# Shaping a nanobody against a RelE/ParE family toxin

The target, a type II toxin-antitoxin system toxin from the Terrabacteria group: MSAWRIKVSHEATSALRRLDRNTQERMKKAIDRLGLDPSPGPGKDIRPVHGVEGLLRLRVGDWRILFTLNKLDREVFILAVRPRGQAYRNT

The starting nanobody: QVQLVESGGGLVQAGGTLKLSCAASGSISSLFYMAWYRQAPGKQRELVASIFINGYTSYADSVKGRFTISKDNAENTLYLRMNSLKPEDTAVYYCKAARFSGDEIAAYWGQGTQVTVSS

The site spans the target's Val49–Gly54 loop and strand residues including Leu55, Leu66, Thr68, Phe77, Leu79 and Arg82. All three nanobody binding loops, CDR1 to CDR3, reach it. Every structure and outcome here is a prediction, untested by experiment.

Each trial modifies the parent, the best design so far. Replaced residues always belong to the binder, and the residues they touch to the target. Numbering is sequential along each chain, not an antibody scheme.

## Phenylalanine 52 to tryptophan, alanine 107 to valine

In CDR2, Phe52 rests on Val52, Gly54, Leu55, Thr68 and Leu79, while CDR3's Ala107 has no steady partner. What do larger side chains do?

Computed binding goes up, making this the parent. Trp52 keeps all those partners except Val52, and Val107 grazes Gly51 and Val52. Either may help by covering more nonpolar surface.

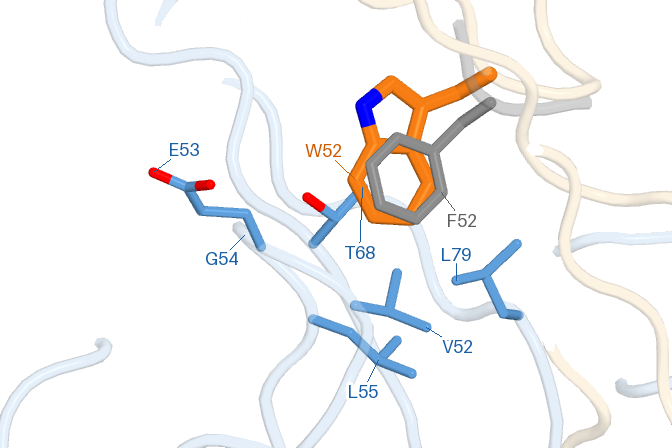
Phenylalanine 52 to tryptophan near Leu55, Thr68 and Leu79, with the old side chain gray, the new one orange and target residues blue. Only one of the repeated predictions is pictured each time, with dashes for its possible hydrogen bonds; a bond that most other predictions lack is treated as absent in the text.

## Alanine 98 to valine, valine 107 to serine

Both CDR3 residues brush Val52, and Val107 also brushes Gly51. What if one grows and the other turns polar?

The variant ranks far lower. Val98 presses on Val52, Ser107 skims Arg89, Asn90 and Thr91, and the binder's Tyr37 loses a hydrogen bond to Glu53. Crowding may displace the target's loop.

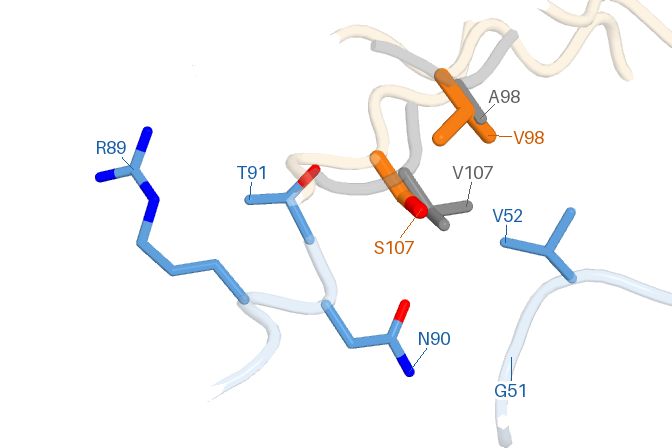
Alanine 98 to valine and valine 107 to serine, with Gly51, Val52 and Arg89.

## Tyrosine 33 to serine, phenylalanine 100 to isoleucine

CDR1's Tyr33 leans on Val52, and CDR3's Phe100 on Glu11 and Ala80. Do these rings matter?

Computed binding drops sharply. Ser33 has no stable contact and Ile100 only grazes Leu66 and Arg82, so lost packing is a likely cause.

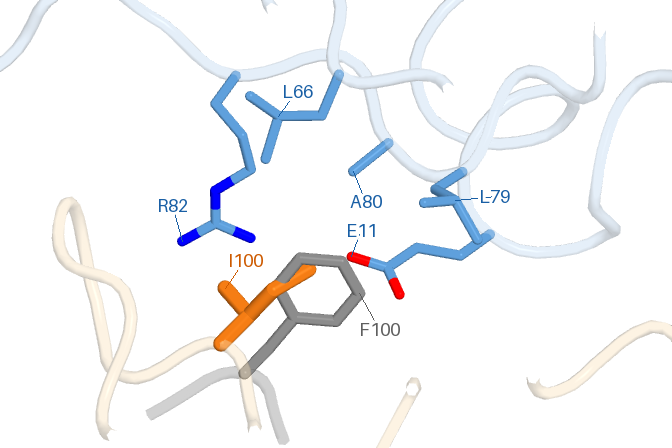
Phenylalanine 100 to isoleucine among Glu11, Leu66, Ala80 and Arg82.

## Phenylalanine 32 to isoleucine, isoleucine 105 to leucine

CDR1's Phe32 covers Leu55 and Leu79, while CDR3's Ile105 lightly touches Val49, Val52, Leu55 and Leu66. How do other hydrophobic shapes fare?

They underperform badly in silico. Leu105 settles against Val49, Val52 and Leu55, but Ile32 hardly reaches Leu55. The missing ring may outweigh that gain.

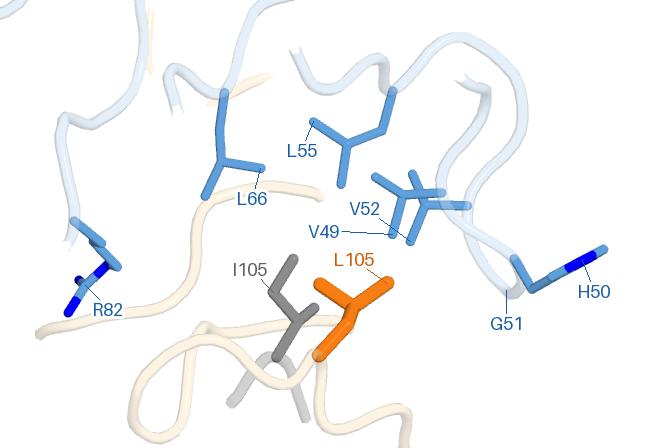
Isoleucine 105 to leucine near Val49, Val52 and Leu55.

## Tyrosine 33 to valine, tyrosine 56 to phenylalanine, alanine 98 to valine

Tyr33 and Ala98 meet Val52, and CDR2's Tyr56 lies against Asn70. What does an all-nonpolar trio do?

The predicted effect is strongly negative. Phe56 keeps Asn70, Val33 merely brushes Val52, and Val98 again presses on it. Appearing in two steep declines makes Val98 a suspect.

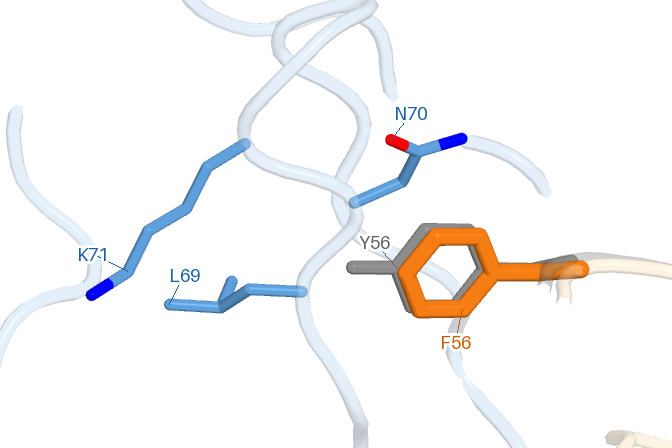
Tyrosine 56 to phenylalanine beside Leu69 and Asn70.

## Tryptophan 52 to leucine, tyrosine 56 to leucine

Trp52 spans Gly54, Leu55, Thr68 and Leu79, and Tyr56 meets Asn70. Can leucines stand in?

This pair ranks much lower. Both leucines reach only Thr68, and the binder's Ile53 leaves Phe77. They seem too short to span this surface.

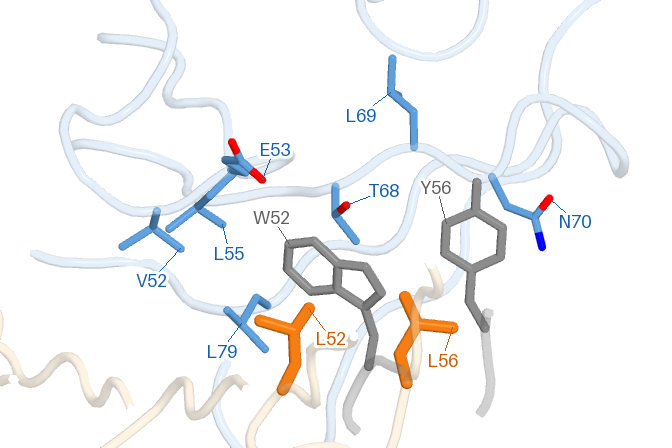
Tryptophan 52 and tyrosine 56 to leucine, with Leu55, Thr68, Asn70 and Leu79.

## Aspartate 103 to glutamate, valine 107 to leucine

In CDR3, Asp103 skims Arg82 and Gln86, and Val107 skims Gly51 and Val52. Does extra length matter?

Computed binding holds about level, so the parent stays. Glu103 meets Pro83 and hydrogen-bonds to Arg64 through its own backbone, while Leu107 rests on Gly51. These added contacts bring no evident benefit.

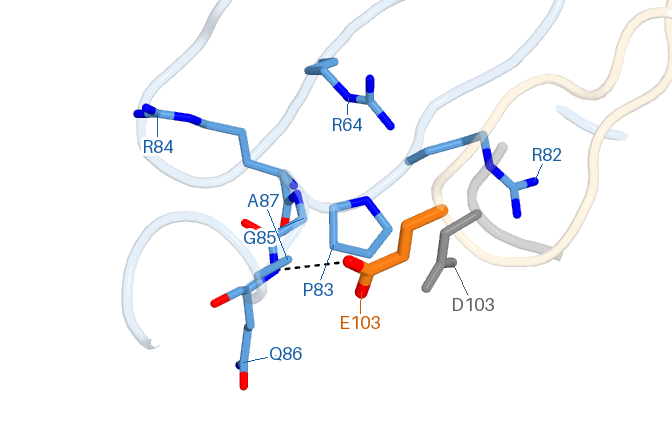
Aspartate 103 to glutamate near Arg64, Arg82 and Pro83.

## Serine 58 to threonine, glutamate 104 to aspartate

Neither Ser58 in CDR2 nor Glu104 in CDR3 has a steady partner. What comes of replacing them?

The variant outperforms in silico and becomes the parent. Thr58 stays clear and Asp104 grazes Arg64. Elsewhere, Trp52 gains Val52, Ile105 gains Leu55, and Tyr56 hydrogen-bonds to Leu69's backbone, so the benefit may be indirect.

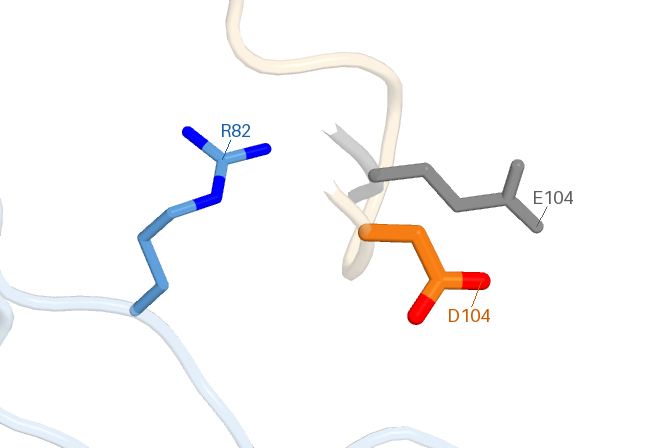
Glutamate 104 to aspartate, shown with Arg82.

## Phenylalanine 32 to tyrosine, tryptophan 52 to phenylalanine

Both rings sit on Val52, Leu55 and Leu79, with Trp52 also reaching Gly54 and Thr68. Are aromatics interchangeable here?

Computed binding falls steeply, and no reliable pose emerges. Phe52 was present at the start, so suspicion falls on Tyr32, whose hydroxyl may suit this greasy patch poorly.

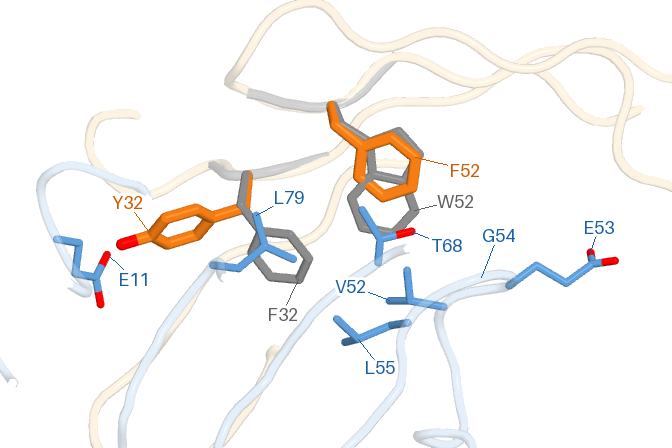
Phenylalanine 32 to tyrosine and tryptophan 52 to phenylalanine, overlaid on the parent's pose near Val52, Leu55 and Leu79.

## Tyrosine 56 to glycine, phenylalanine 100 to tyrosine

Tyr56 engages Leu69 and Asn70, while Phe100 contacts Glu11, Leu66, Leu79, Ala80 and Arg82. What follows from removing one side chain and adding a hydroxyl to the other?

The design ranks far lower. Tyr100 retains Leu66, Ala80 and Arg82, but Gly56 holds nothing and Phe32 loses Leu79. Emptying position 56 is the likelier cost.

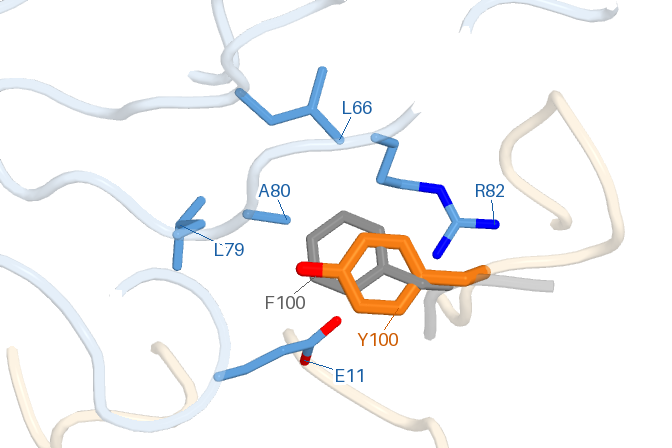
Phenylalanine 100 to tyrosine among Leu66, Ala80 and Arg82.

## Isoleucine 53 to tyrosine, tyrosine 56 to tryptophan, valine 107 to aspartate

CDR2's Ile53 touches Phe77, Tyr56 holds Leu69 and Asn70, and Val107 brushes Gly51 and Val52. How do bigger rings and a new charge fare?

They underperform heavily in silico. Tyr53 hydrogen-bonds to Ser9 and Trp56 spreads to Glu75, Val76 and Phe77, yet Phe32 loses Leu79. The bulk may shift the binder, or Asp107, grazing Gly51, may suit that loop poorly.

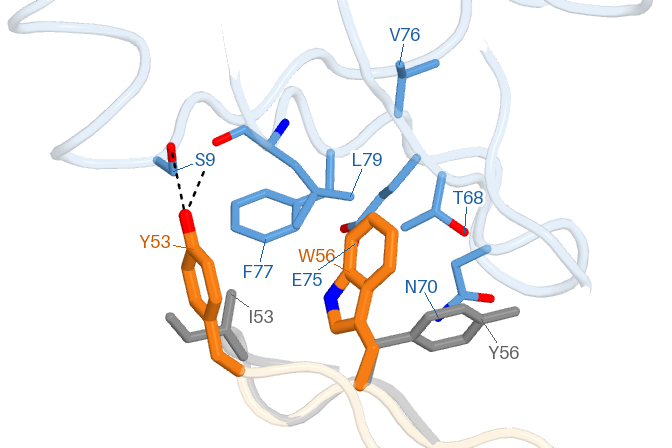
Isoleucine 53 to tyrosine and tyrosine 56 to tryptophan, with Ser9, Asn70 and Phe77.

## Phenylalanine 100 to tyrosine, aspartate 103 to glutamine

Phe100 lies among Glu11, Leu66, Leu79, Ala80 and Arg82. Asp103 touches Gly85 and bonds through its backbone to Arg64. What do an added hydroxyl and a removed charge change?

The ranking is essentially unchanged, and the parent stays. Tyr100 hydrogen-bonds to Leu79's backbone, while Gln103 meets Ala87 and keeps the Arg64 bond, which needs no particular side chain. Tyr100 looks tolerable, pointing back to Gly56 in the earlier decline.

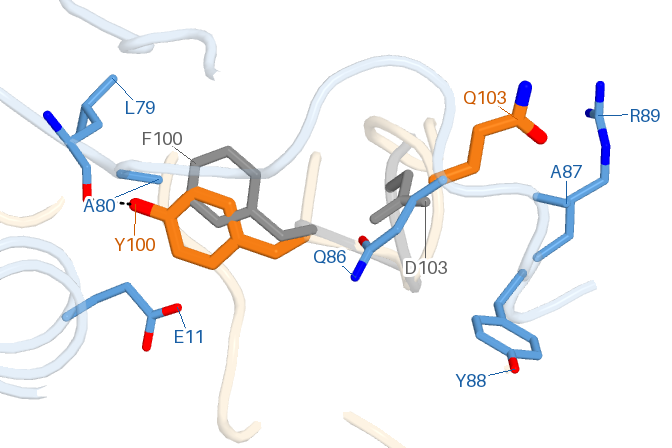
Phenylalanine 100 to tyrosine and aspartate 103 to glutamine, with Glu11, Leu79 and Ala87.

## Lysine 96 to threonine, serine 101 to aspartate, valine 107 to methionine

In CDR3, Lys96 hydrogen-bonds to Gly51's backbone, Ser101 grazes Arg82, and Val107 grazes Gly51 and Val52. What happens when all three change?

The predicted effect is large and negative. Met107 packs against Gly51 and Val52, but Thr96 and Asp101 lack steady partners. Losing lysine's long reach to the backbone plausibly contributes.

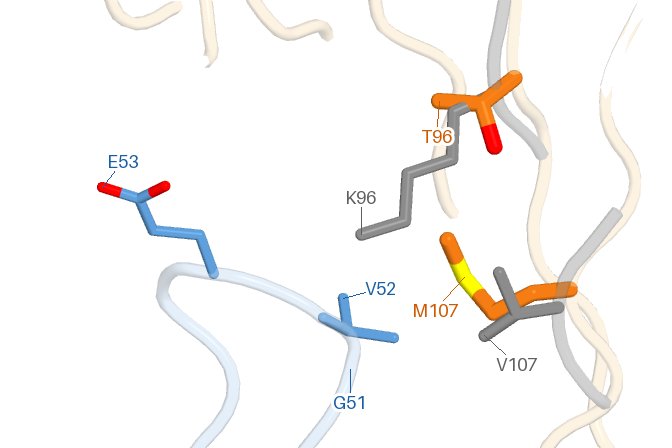
Lysine 96 to threonine and valine 107 to methionine beside Gly51, Val52 and Glu53.

## Leucine 31 to phenylalanine, tyrosine 33 to valine, tyrosine 56 to methionine

CDR1's Leu31 has no stable contact, Tyr33 leans on Val52, and Tyr56 engages Leu69 and Asn70. What does redistributing the rings do?

Computed binding rises, and the variant becomes the parent. Phe31 stays clear, Val33 brushes Val52, and flexible Met56 keeps both partners without the hydrogen bond to Leu69. The contacts do not explain the gain.

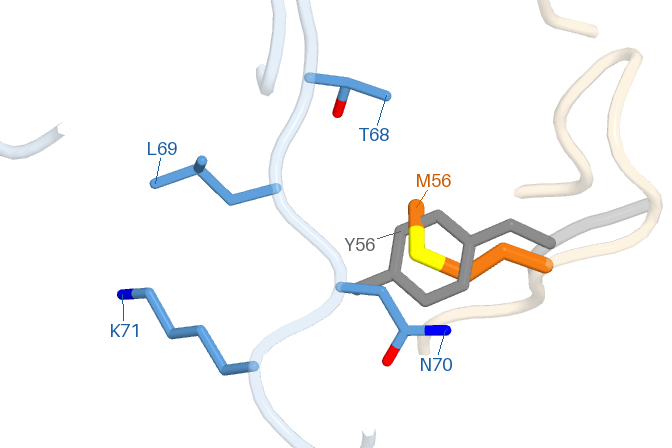
Tyrosine 56 to methionine beside Leu69 and Asn70.

## Phenylalanine 32 to proline, phenylalanine 100 to threonine

Phe32 covers Val52, Leu55 and Leu79, and Phe100 covers Leu66, Leu79, Ala80 and Arg82. Can compact residues serve?

The variant ranks far lower. Pro32 only skims Leu79, and Thr100 keeps Leu66 and Arg82, hydrogen-bonding to the latter. That bond apparently cannot repay the lost hydrophobic cover.

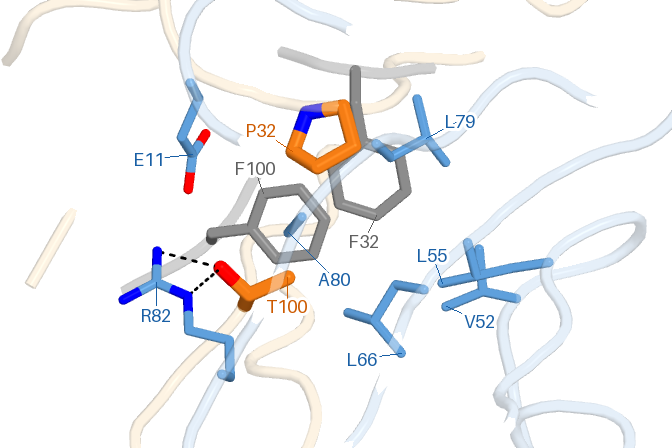
Phenylalanine 32 to proline and phenylalanine 100 to threonine around Leu55, Leu79 and Arg82.

## Phenylalanine 32 to tyrosine, valine 33 to serine, asparagine 54 to isoleucine

Phe32 sits on Val52, Leu55 and Leu79, Val33 brushes Val52, and CDR2's Asn54 meets Phe77. What does reshuffling polarity do?

Computed binding plunges, with no dependable pose. Both Tyr32 variants end this way, which implicates the hydroxyl without isolating it.

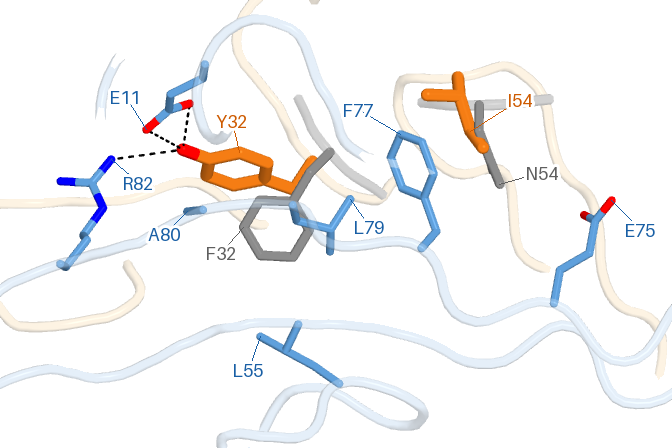
Phenylalanine 32 to tyrosine and asparagine 54 to isoleucine, with Leu55, Phe77 and Leu79.

## Phenylalanine 32 to arginine, phenylalanine 100 to leucine

The two rings share Leu79, with Phe32 also on Val52 and Leu55, and Phe100 on Leu66, Ala80 and Arg82. Can a charge and an aliphatic chain substitute?

They underperform by a wide margin in silico. Arg32 forms a salt bridge with Glu11 and Leu100 keeps Leu66 and Arg82, but neither covers Leu79, the probable cost.

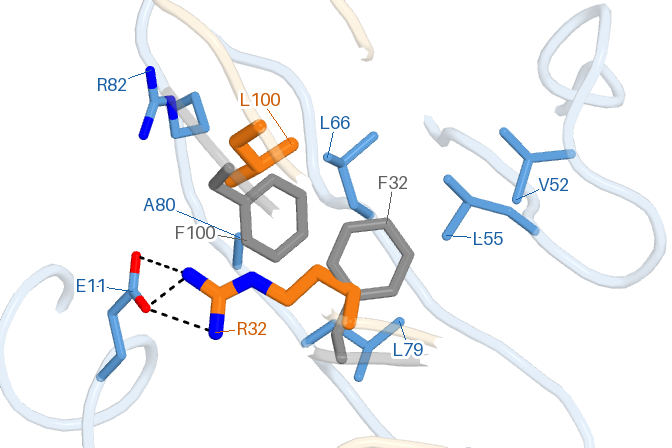
Phenylalanine 32 to arginine and phenylalanine 100 to leucine, with Glu11, Leu66 and Leu79.

## What this target wants

The best design overall: QVQLVESGGGLVQAGGTLKLSCAASGSISSFFVMAWYRQAPGKQRELVASIWINGMTTYADSVKGRFTISKDNAENTLYLRMNSLKPEDTAVYYCKAARFSGDDIAVYWGQGTQVTVSS

It carries Phe31, Val33, Trp52, Met56, Thr58, Asp104 and Val107, and ranks far above the start, with a confidently predicted interface.

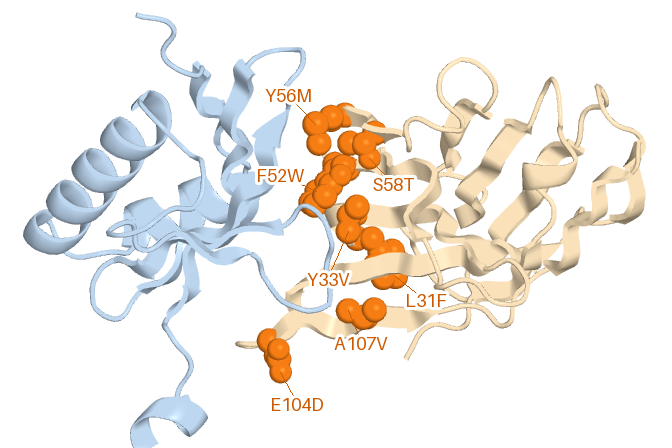
The final complex, with the target pale blue, the binder pale orange and side chains that differ from the start as orange spheres.

The predictions favor three binder rings around the target's Leu79: phenylalanine at 32, tryptophan at 52, and phenylalanine or perhaps tyrosine at 100. Together they also cover Leu55, Leu66 and Thr68. Around them, the favored design places Ile53 and Asn54 on Phe77 and a long, flexible Met56 on Leu69 and Asn70. Lys96 bonds to Gly51's backbone, and the backbones of Gly102 and Asp103 bond to Arg82 and Arg64. Position 103 appears to accept other polar side chains, and 107 a modest hydrophobic one.

The predictions disfavor replacing Phe32, losing the ring at 52 or 100, emptying position 56, enlarging Ala98 and shortening Lys96, although each was tried only alongside other replacements. In these models, a new hydrogen bond or salt bridge never makes up for uncovering the hydrophobic center.